Designing an antibody Fv against a Bacteroidales DHHA1 domain

The site on this DHHA1 domain-containing protein from a Bacteroidales bacterium poses a mixed chemical problem. Glycine-rich stretches offer little but backbone, while the surrounding surface combines aromatic rings with charges of both signs. All structures and changes in binding described here are computed predictions, unconfirmed by measurement.

Target: MGMALNERMTVLSELRTAYISLTKKDLTDFNHVKGDTEGFVNLPLSIKGINFSVLFIEKDNFVKLSFRSRGRFPVNEFASKYFAGGGHRNASGGESYDTLENTIKYFLKVLEENADRLKNVF

Starting Fv: VH: QVQLVQSGAEVKKPGSSVKVSCRASGGTSRAYFISWVRQAPGQGLEWMGGIFLPQGTTHYAQKFQGRVTITADASTSTAYMELSSLRSEDTAVYYCARRRDWDGDDDDGGGGGFAYWGQGTLVTVSS VL: AIRMTQSPSSVSASVGDRVTITCRASQSIDNNLAWYQQKPGKAPKLLIYSASNLQSGVPSRFSGSGSGTDFTLTISSLQPEDFATYYCQQAYKFPFTFGPGTKVDIK

The predicted pose of the binder on its target:
């Protein structure tokens, strides 16, 4: 379990951000029960210097996103603005009606648009 | 609050094309999914396709694949549906609709319905 | 495509009656089911999303239940303004599909 999550994690230290991406196959291979994967989004925040964490979960016709942050970066505004979502300042969700690959590409693009805020958060 | 305003009614000849617009206003989200749904006189609702913005990814019902093109102009917050090779059975009211935003606390994700609808655009196809 | 069916196709009922409409999907859609009310000449109005969640501004006499393939919309005490056609719709998999509708007439 923990070793498999490390293989699915990408760390972007310059942006104080890490993300975990799970394919439908990954979920099947892990044989997980509902709800367990939502907790994965908190794990990257344990990494020193990481203040923003995103979990991508591939579904049949969309990608489900979970956002968590440490400090003052408002993930609810990020989710609402970019991923048709919302929630609370430090815990939010969203969706993308695209492939997992294209969703991650889009996320990286908008993450760069927020680089100053991500580097200087608190 | 989100409002969707569509272009006006159209009368078309068989074999021609129609392009219906749907302008969104209100709301703060840059990303949203706009669908097109039609309803022939006395008939039920039929999903035609949709577009996820700002990425521009489109999805089409198989019945309309090849005849429908859905586009959007982010600078004007306007989506378009173009239906080509019109036939009399394409006479219908055409609606644009936007999904409710997922609020982040819903474990199910993606389970929202279409909370926002345009007023509808009657397209009549007759000779 | 996921086929959606509804039962009954129509119902005549009196004010105050309990009305139950069923919707069936050709495969499991988990809870990805919405219910709409449509009055003549008007756009559909969302009533229920995610099978059982009441949309903001919808009266509490409307409720939804079910998961998987079988779903129910219940109007606990029919009011004159509830005269309409009701549609279910799956939002699980493209293409999204609607049920054929159930017409509710006030007797």
């Amino acid at each position: 379990m923990g070793m498999a999550l490390n293989e699915r994690m990408t760390v972007l230290s310059e942006l104080r951000t890490a993300y975990i991406s799970l394919t439908k196959k990954d979920l099947t291979d892990f044989n997980h029960v509902k709800g367990d994967t939502e907790g994965f989004v908190n794990l990257p925040l344990s990494i020193k210097g990481i203040n923003f964490s995103v979990l991508f979960i591939e579904k049949d016709n969309f990608v489900k996103l979970s956002f968590r942050s440490r400090g003052r970066f408002p993930v609810n505004e990020f989710a609402s603005k970019y991923f048709a979502g919302g929630g609370h300042r430090n815990a939010s969700g969203g969706e993308s009606y695209d492939t997992l690959e294209n969703t991650i590409k889009y996320f990286l693009k908008v993450l760069e648009e927020n680089a100053d805020r991500l580097k200087n958060v608190f | 609050q989100v409002q969707l305003v569509q272009s006006g009614a159209e009368v078309k000849k068989p074999g021609s094309s129609v392009k219906v617009s749907c302008r969104a206003s209100g709301g703060t989200s840059r990303a949203y999914f706009i669908s097109w749904v039609r309803q022939a006189p006395g008939q039920g609702l039929e999903w035609m396709g949709g577009i996820f913005l700002p990425q521009g990814t489109t999805h089409y019902a198989q019945k309309f694949q090849g005849r429908v093109t859905i586009t959007a102009d982010a600078s004007t917050s306007t989506a378009y549906m173009e239906l080509s090779s019109l036939r009399s059975e394409d006479t219908a009211v055409y609606y644009c609709a936007r999904r409710r935003d997922w609020d982040g606390d819903d474990d199910d994700g993606g389970g929202g319905g279409f909370a926002y609808w345009g007023q509808g655009t009657l397209v009549t196809v007759s000779s | 495509a996921i086929r959606m069916t509804q039962s009954p196709s129509s119902v005549s009922a009196s004010v105050g009656d309990r009305v139950t409409i069923t919707c069936r999907a050709s495969q499991s859609i988990d809870n990805n089911l919405a219910w709409y009310q449509q009055k003549p000449g008007k756009a559909p109005k969302l009533l229920i999303y995610s099978a059982s969640n009441l949309q903001s501004g919808v009266p509490s006499r409307f409720s939804g239940s079910g998961s998987g393939t079988d779903f129910t919309l219940t109007i606990s005490s029919l009011q004159p303004e509830d005269f309409a056609t009701y549609y279910c719709q799956q939002a699980y998999k493209f293409p999204f599909t609607f049920g054929p509708g159930t017409k509710v007439d006030i007797k």

Antibody residues are labelled VH or VL and numbered sequentially along each chain; unlabelled residues belong to the target. Each mutant is built on the template, the best design so far.

With VH p.Arg30Asn and VH p.Trp102Tyr in place, the target is predicted to be engaged about as well as by the starting template, which stays. In CDR-H1, VH Asn30 keeps a backbone hydrogen bond to Lys81 and removes a like-charge pairing with it, but loses Tyr82 and a salt bridge to Glu113. In CDR-H3, VH Tyr102 still covers Gly93 and Gly94 and adds backbone bonds to Ala84 and Gly86. Gains and losses may cancel.

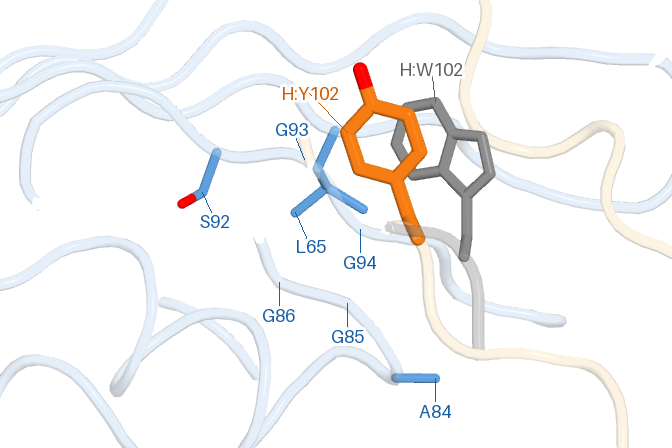
VH p.Trp102Tyr beside Ala84, Gly86, Gly93 and Gly94, with the old side chain gray, the new one orange and target residues blue. These views use one predicted model apiece and draw its polar contacts as dashes; the text counts only contacts that most of the models share.

For the mutant with VH p.Gln55Met, VH p.Gly104Tyr and VL p.Phe96His, the modelled interface binds better, making it the template. VH Gly104 has no lasting contact, whereas tyrosine hydrogen-bonds to Arg68 and lies against Gly87, His88, Ala91 and Ser92. A flat ring plausibly suits such exposed backbone. VH Met55 in CDR-H2 adds Asp98 to its contact with Tyr106, while VL His96 in CDR-L3 only grazes Asn61. The three share the credit.

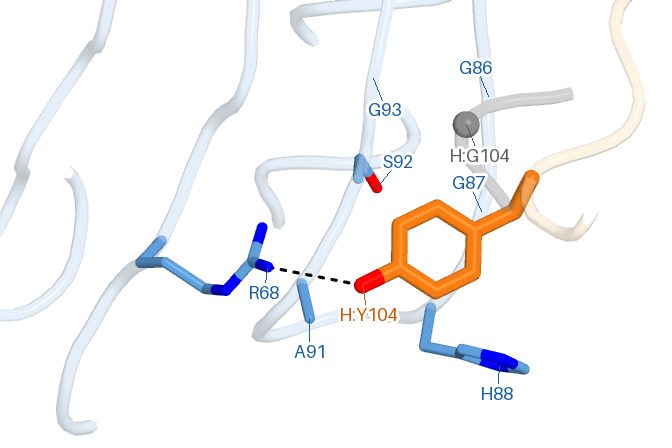
VH p.Gly104Tyr with Arg68, Gly87, His88, Ala91 and Ser92.

For VH p.Phe33Leu with VH p.Arg99Ala, the prediction is weakened binding, and the template stands. VH Leu33 in CDR-H1 still meets Tyr97, though without an aromatic face. Alanine in CDR-H3 forfeits the salt bridge to Glu95 and the hydrogen bond to Tyr97 made by VH Arg99. Either loss could matter.

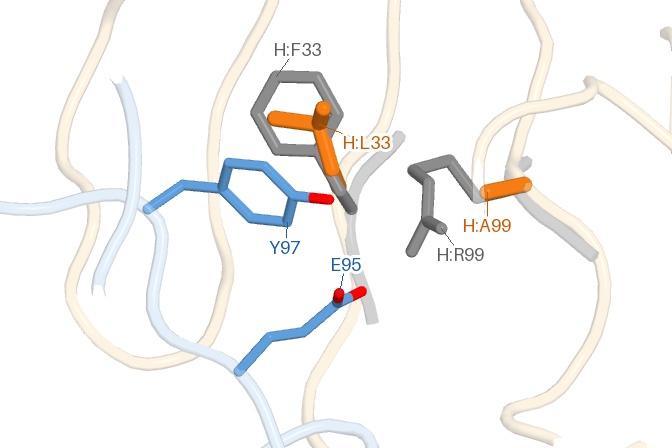
VH p.Phe33Leu and VH p.Arg99Ala with Glu95 and Tyr97.

The model reports impaired binding for VH p.Tyr104Thr with VH p.Gly110Thr, so neither is kept. VH Thr104 loses the Arg68 bond and all the ring's packing, probably for lack of reach. Further along CDR-H3, VH Thr110 gives up only faint contacts with Phe62, Glu95 and Tyr97.

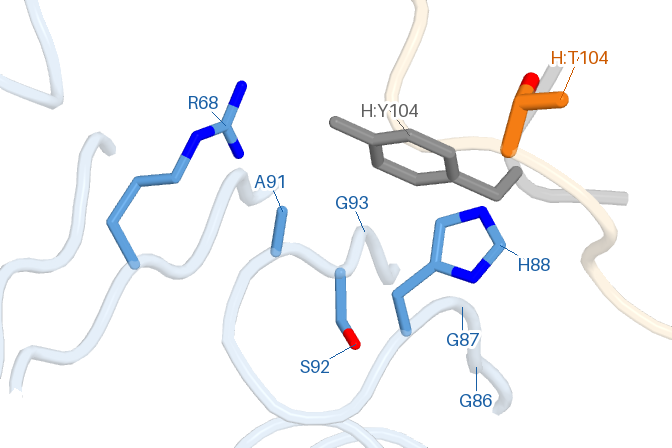
VH p.Tyr104Thr with Arg68, Gly87, His88 and Ser92.

The sequence containing VH p.Tyr32Leu and VH p.Phe52Ile is expected to bind far more loosely and is dropped. In the template, VH Tyr32 in CDR-H1 brushes Ala84, and VH Phe52 in CDR-H2 rests on Ala84, Ser96 and Tyr97. The mutant cannot be placed reliably, so lost aromatic packing is only a possible cause.

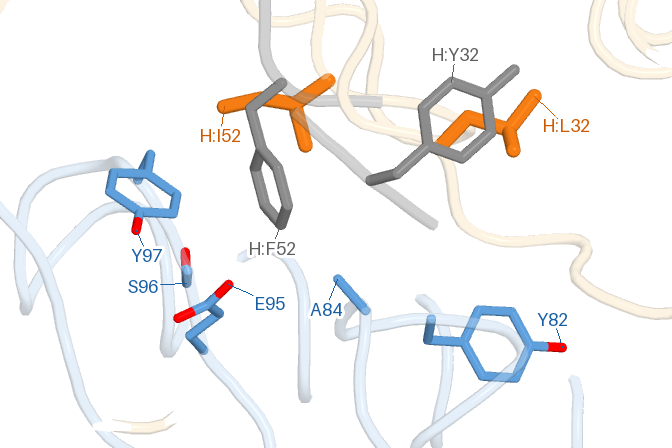
VH p.Phe52Ile and VH p.Tyr32Leu near Ala84, Ser96 and Tyr97.

Comparing VH p.Thr57Gly, VL p.Tyr92Phe and VL p.Lys93Gly with the template, the computed advantage lies heavily with the template. The mutations remove hydroxyls that bond to Asp98 (VH Thr57, CDR-H2) and Asp60 (VL Tyr92, CDR-L3), plus the packing of VL Lys93 on Asp60. Two new glycines may also loosen the loops, but no dependable structure shows this.

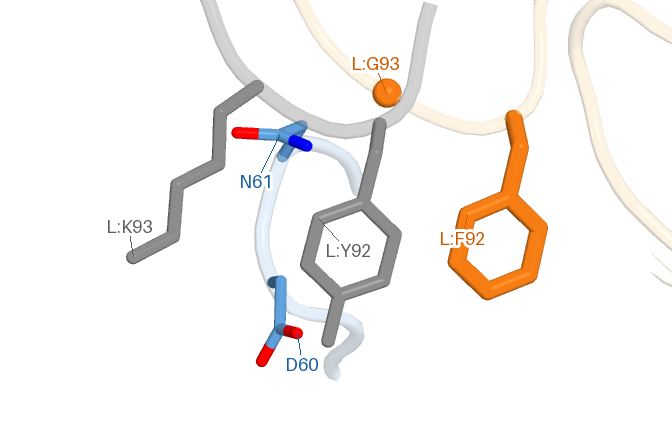
VL p.Tyr92Phe and VL p.Lys93Gly beside Asp60 and Asn61.

With VH p.Thr57Asn, VL p.Ala91Val and VL p.Tyr92Pro in place, predicted engagement is far worse, and the template remains. The same hydroxyls go, and valine adds bulk where VL Ala91 skims Asn61. Proline could distort CDR-L3, although the mutant's position on the target is too uncertain to assign a cause.

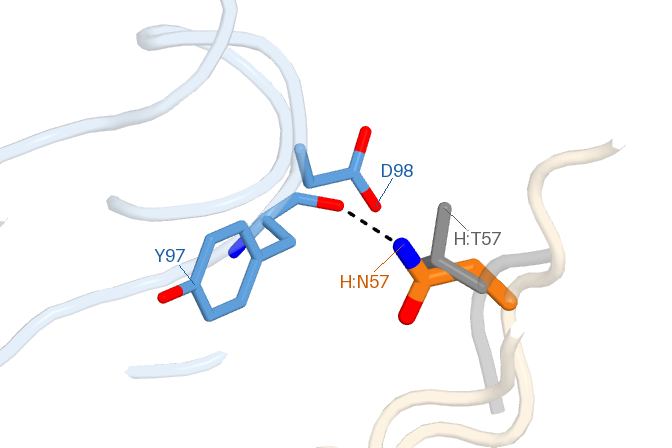
VH p.Thr57Asn beside Tyr97 and Asp98.

The mutant with VH p.Arg30Lys, VH p.Phe52Leu and VL p.Tyr92Leu binds worse in the model and is set aside. VH Leu52 keeps Tyr97 and reaches Asp98 but leaves Ala84 and Ser96, suggesting that a ring spans this surface better. VL Leu92 loses Asp60. New salt bridges, from VH Lys30 to Glu113 and VH Asp107 to Lys64, apparently do not compensate.

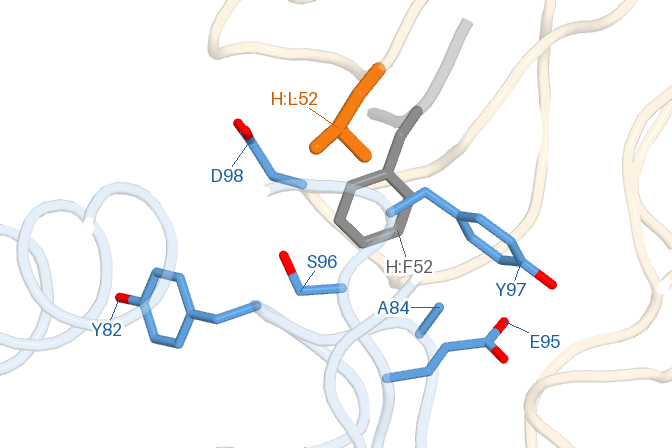
VH p.Phe52Leu with Ala84, Ser96, Tyr97 and Asp98.

For VH p.Arg30Tyr, VH p.Met55Ile and VL p.Phe94Asn, the prediction is greatly weakened binding, leaving the template unchanged. In the template, VH Arg30 lies against Lys81, VH Met55 against Asp98 and Tyr106, and VL Phe94 of CDR-L3 against Asn61 and Tyr97. A branched replacement for methionine or a small polar one for phenylalanine could disrupt packing, but no trustworthy arrangement emerges to distinguish them.

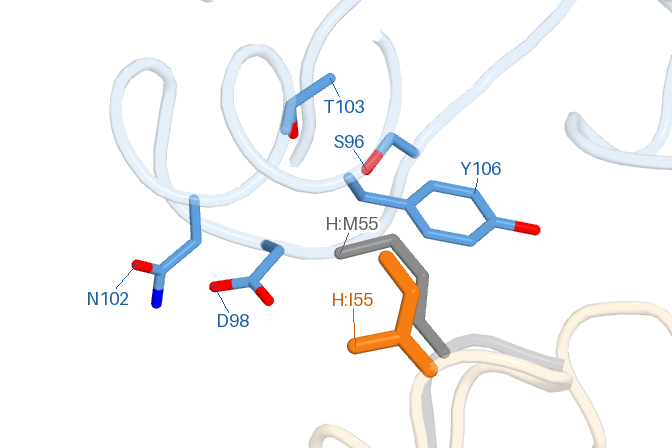
VH p.Met55Ile near Asp98, Asn102 and Tyr106.

The model reports improved binding for VH p.Trp102Tyr with VL p.Tyr92Ser, and both enter the template. VH Tyr102 covers the same residues as tryptophan: Gly85, Gly86, Gly93, Gly94 and Glu95. VL Ser92 surrenders the Asp60 hydrogen bond, so that bond is evidently dispensable. New bonds join VL His96 to Asn61 and VH Asp105 to His88, perhaps because smaller side chains let the loops settle.

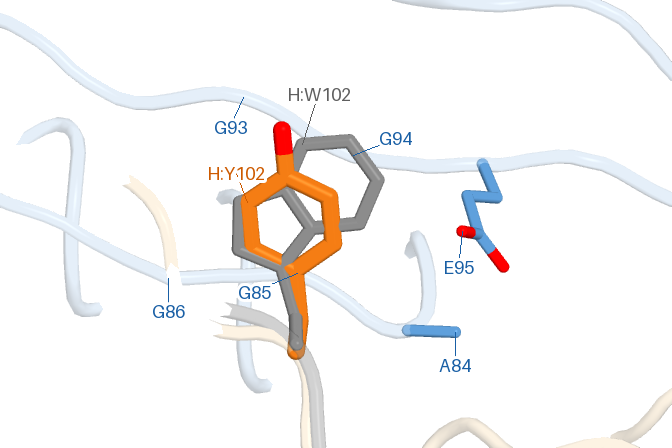
VH p.Trp102Tyr with Gly85, Gly86, Gly93, Gly94 and Glu95.

The sequence containing VH p.Phe33Leu, VH p.Tyr104Asp and VL p.Ala91Gln is expected to bind much more loosely and is discarded. VH Leu33 retains Tyr97, but VH Asp104 only skims Gly87 and His88, and its charge finds no bond to Arg68. VL Gln91 makes no lasting contact. Hydrogen bonds to His88 and Asn61 also disappear, suggesting a wider disturbance.

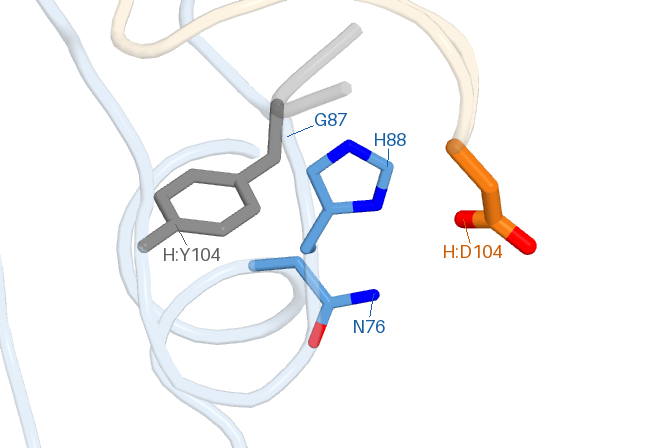
VH p.Tyr104Asp near Asn76, Gly87 and His88, with the old binder laid onto the new pose.

Comparing VH p.Gly110Arg and VL p.Ser92His with the template gives roughly a tie in computed binding, so the template stays. VH Arg110 gains Phe62 packing, a salt bridge to Glu95 and a hydrogen bond to Tyr97, while VH Arg99 stops packing on Tyr97. The arginines may compete for the same partners. VL His92, like serine, only grazes Asp60 and Asn61.

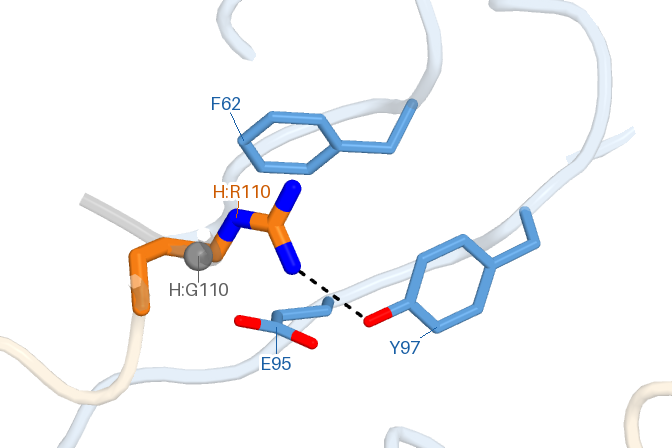
VH p.Gly110Arg with Phe62, Glu95 and Tyr97.

With VH p.Ala31Thr and VH p.Asp108Ser in place, the target is predicted to be engaged better, and this mutant becomes the template. Neither new side chain holds a contact, and VH Thr31 abandons alanine's packing on Tyr82, Phe83 and Ala84. The benefit may be indirect: VH Tyr32 now bonds to the Ser80 backbone and rests on Ala84, and VH Arg30 escapes its like-charge pairing with Lys81. In CDR-H3, VH Ser108 removes a negative charge near Glu95.

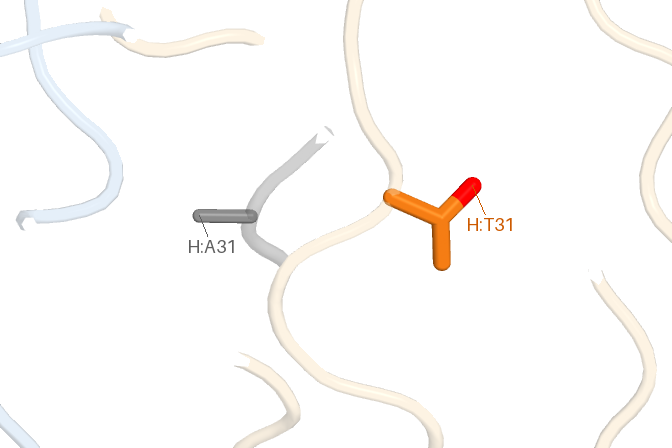
VH p.Ala31Thr, with the old binder laid onto the new pose and no target residue close enough to draw.

The mutant with VH p.Phe33Leu and VL p.Ala91Gly binds far worse in the model and is not kept. VH Leu33 still meets Tyr97, and VL Gly91 loses a faint contact with Asn61. Although other CDR-H1 residues gain backbone bonds, VH Tyr32 releases Ser80 and Ala84, and VH Asp107 loses its salt bridge to Lys64. The loops may be seated differently.

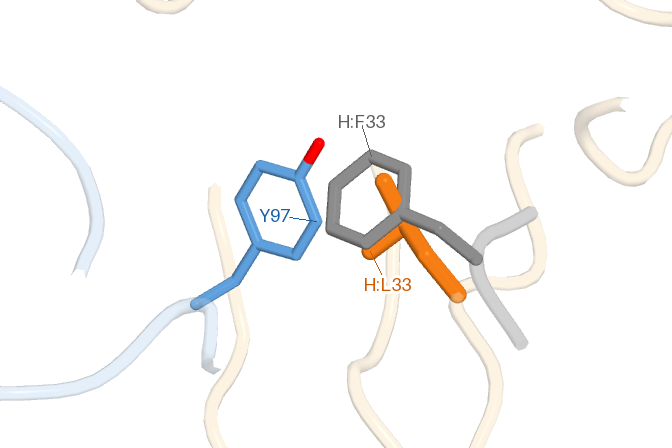
VH p.Phe33Leu beside Tyr97.

For VH p.Phe33Leu with VH p.Gly113Tyr, the prediction is sharply weakened binding, and the template holds. VH position 113 in CDR-H3 makes no lasting contact with either residue. VH Leu33 keeps Tyr97, but VH Tyr32 again releases Ser80 and Ala84. Every mutant carrying VH Leu33 fares worse, which implicates the missing ring, though that mutation is never tested alone.

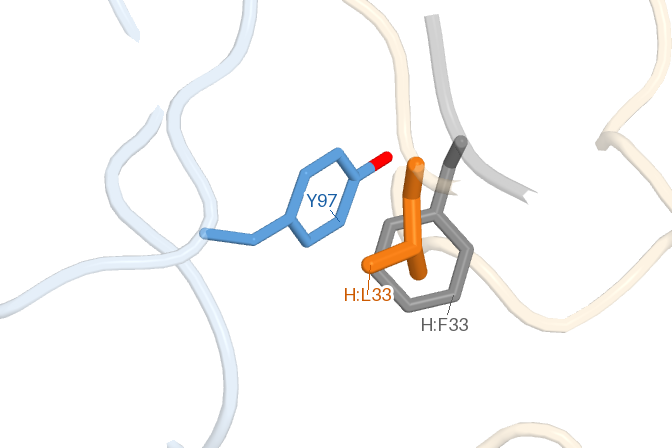
VH p.Phe33Leu against Tyr97.

The best design carries VH p.Ala31Thr, p.Gln55Met, p.Trp102Tyr, p.Gly104Tyr and p.Asp108Ser, with VL p.Tyr92Ser and p.Phe96His. It is predicted to bind far better than the starting Fv, through a confidently modelled interface.

Final Fv: VH: QVQLVQSGAEVKKPGSSVKVSCRASGGTSRTYFISWVRQAPGQGLEWMGGIFLPMGTTHYAQKFQGRVTITADASTSTAYMELSSLRSEDTAVYYCARRRDYDYDDDSGGGGGFAYWGQGTLVTVSS VL: AIRMTQSPSSVSASVGDRVTITCRASQSIDNNLAWYQQKPGKAPKLLIYSASNLQSGVPSRFSGSGSGTDFTLTISSLQPEDFATYYCQQASKFPHTFGPGTKVDIK

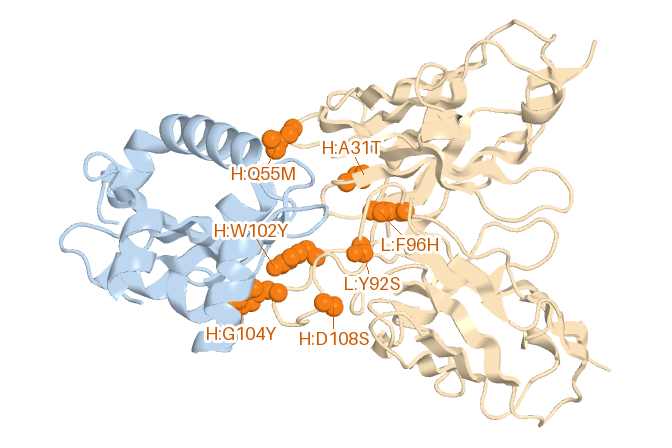
The final complex, with the target pale blue, the binder pale orange and side chains that differ from the start as orange spheres.

The predictions favor aromatic coverage at this site: phenylalanines at VH 33, VH 52 and VL 94 around Tyr97, tyrosine at VH 102 over the glycines, and tyrosine at VH 104 reaching Arg68. Flexible VH Met55 covers Tyr106. Polar anchors surround this core, with VH Arg99 on Glu95, VH Thr57 on Asp98, VH Asp107 on Lys64, VH Tyr32 on Ser80 and VL His96 on Asn61. Serine or histidine suits VL 92, and alanine is the safest choice at VL 91.

They disfavor replacing the central rings with aliphatic or short polar side chains and putting glycine or proline into CDR-L3, and they show no clear benefit from a second arginine at Glu95. Because every mutant combines mutations, these preferences remain inferences.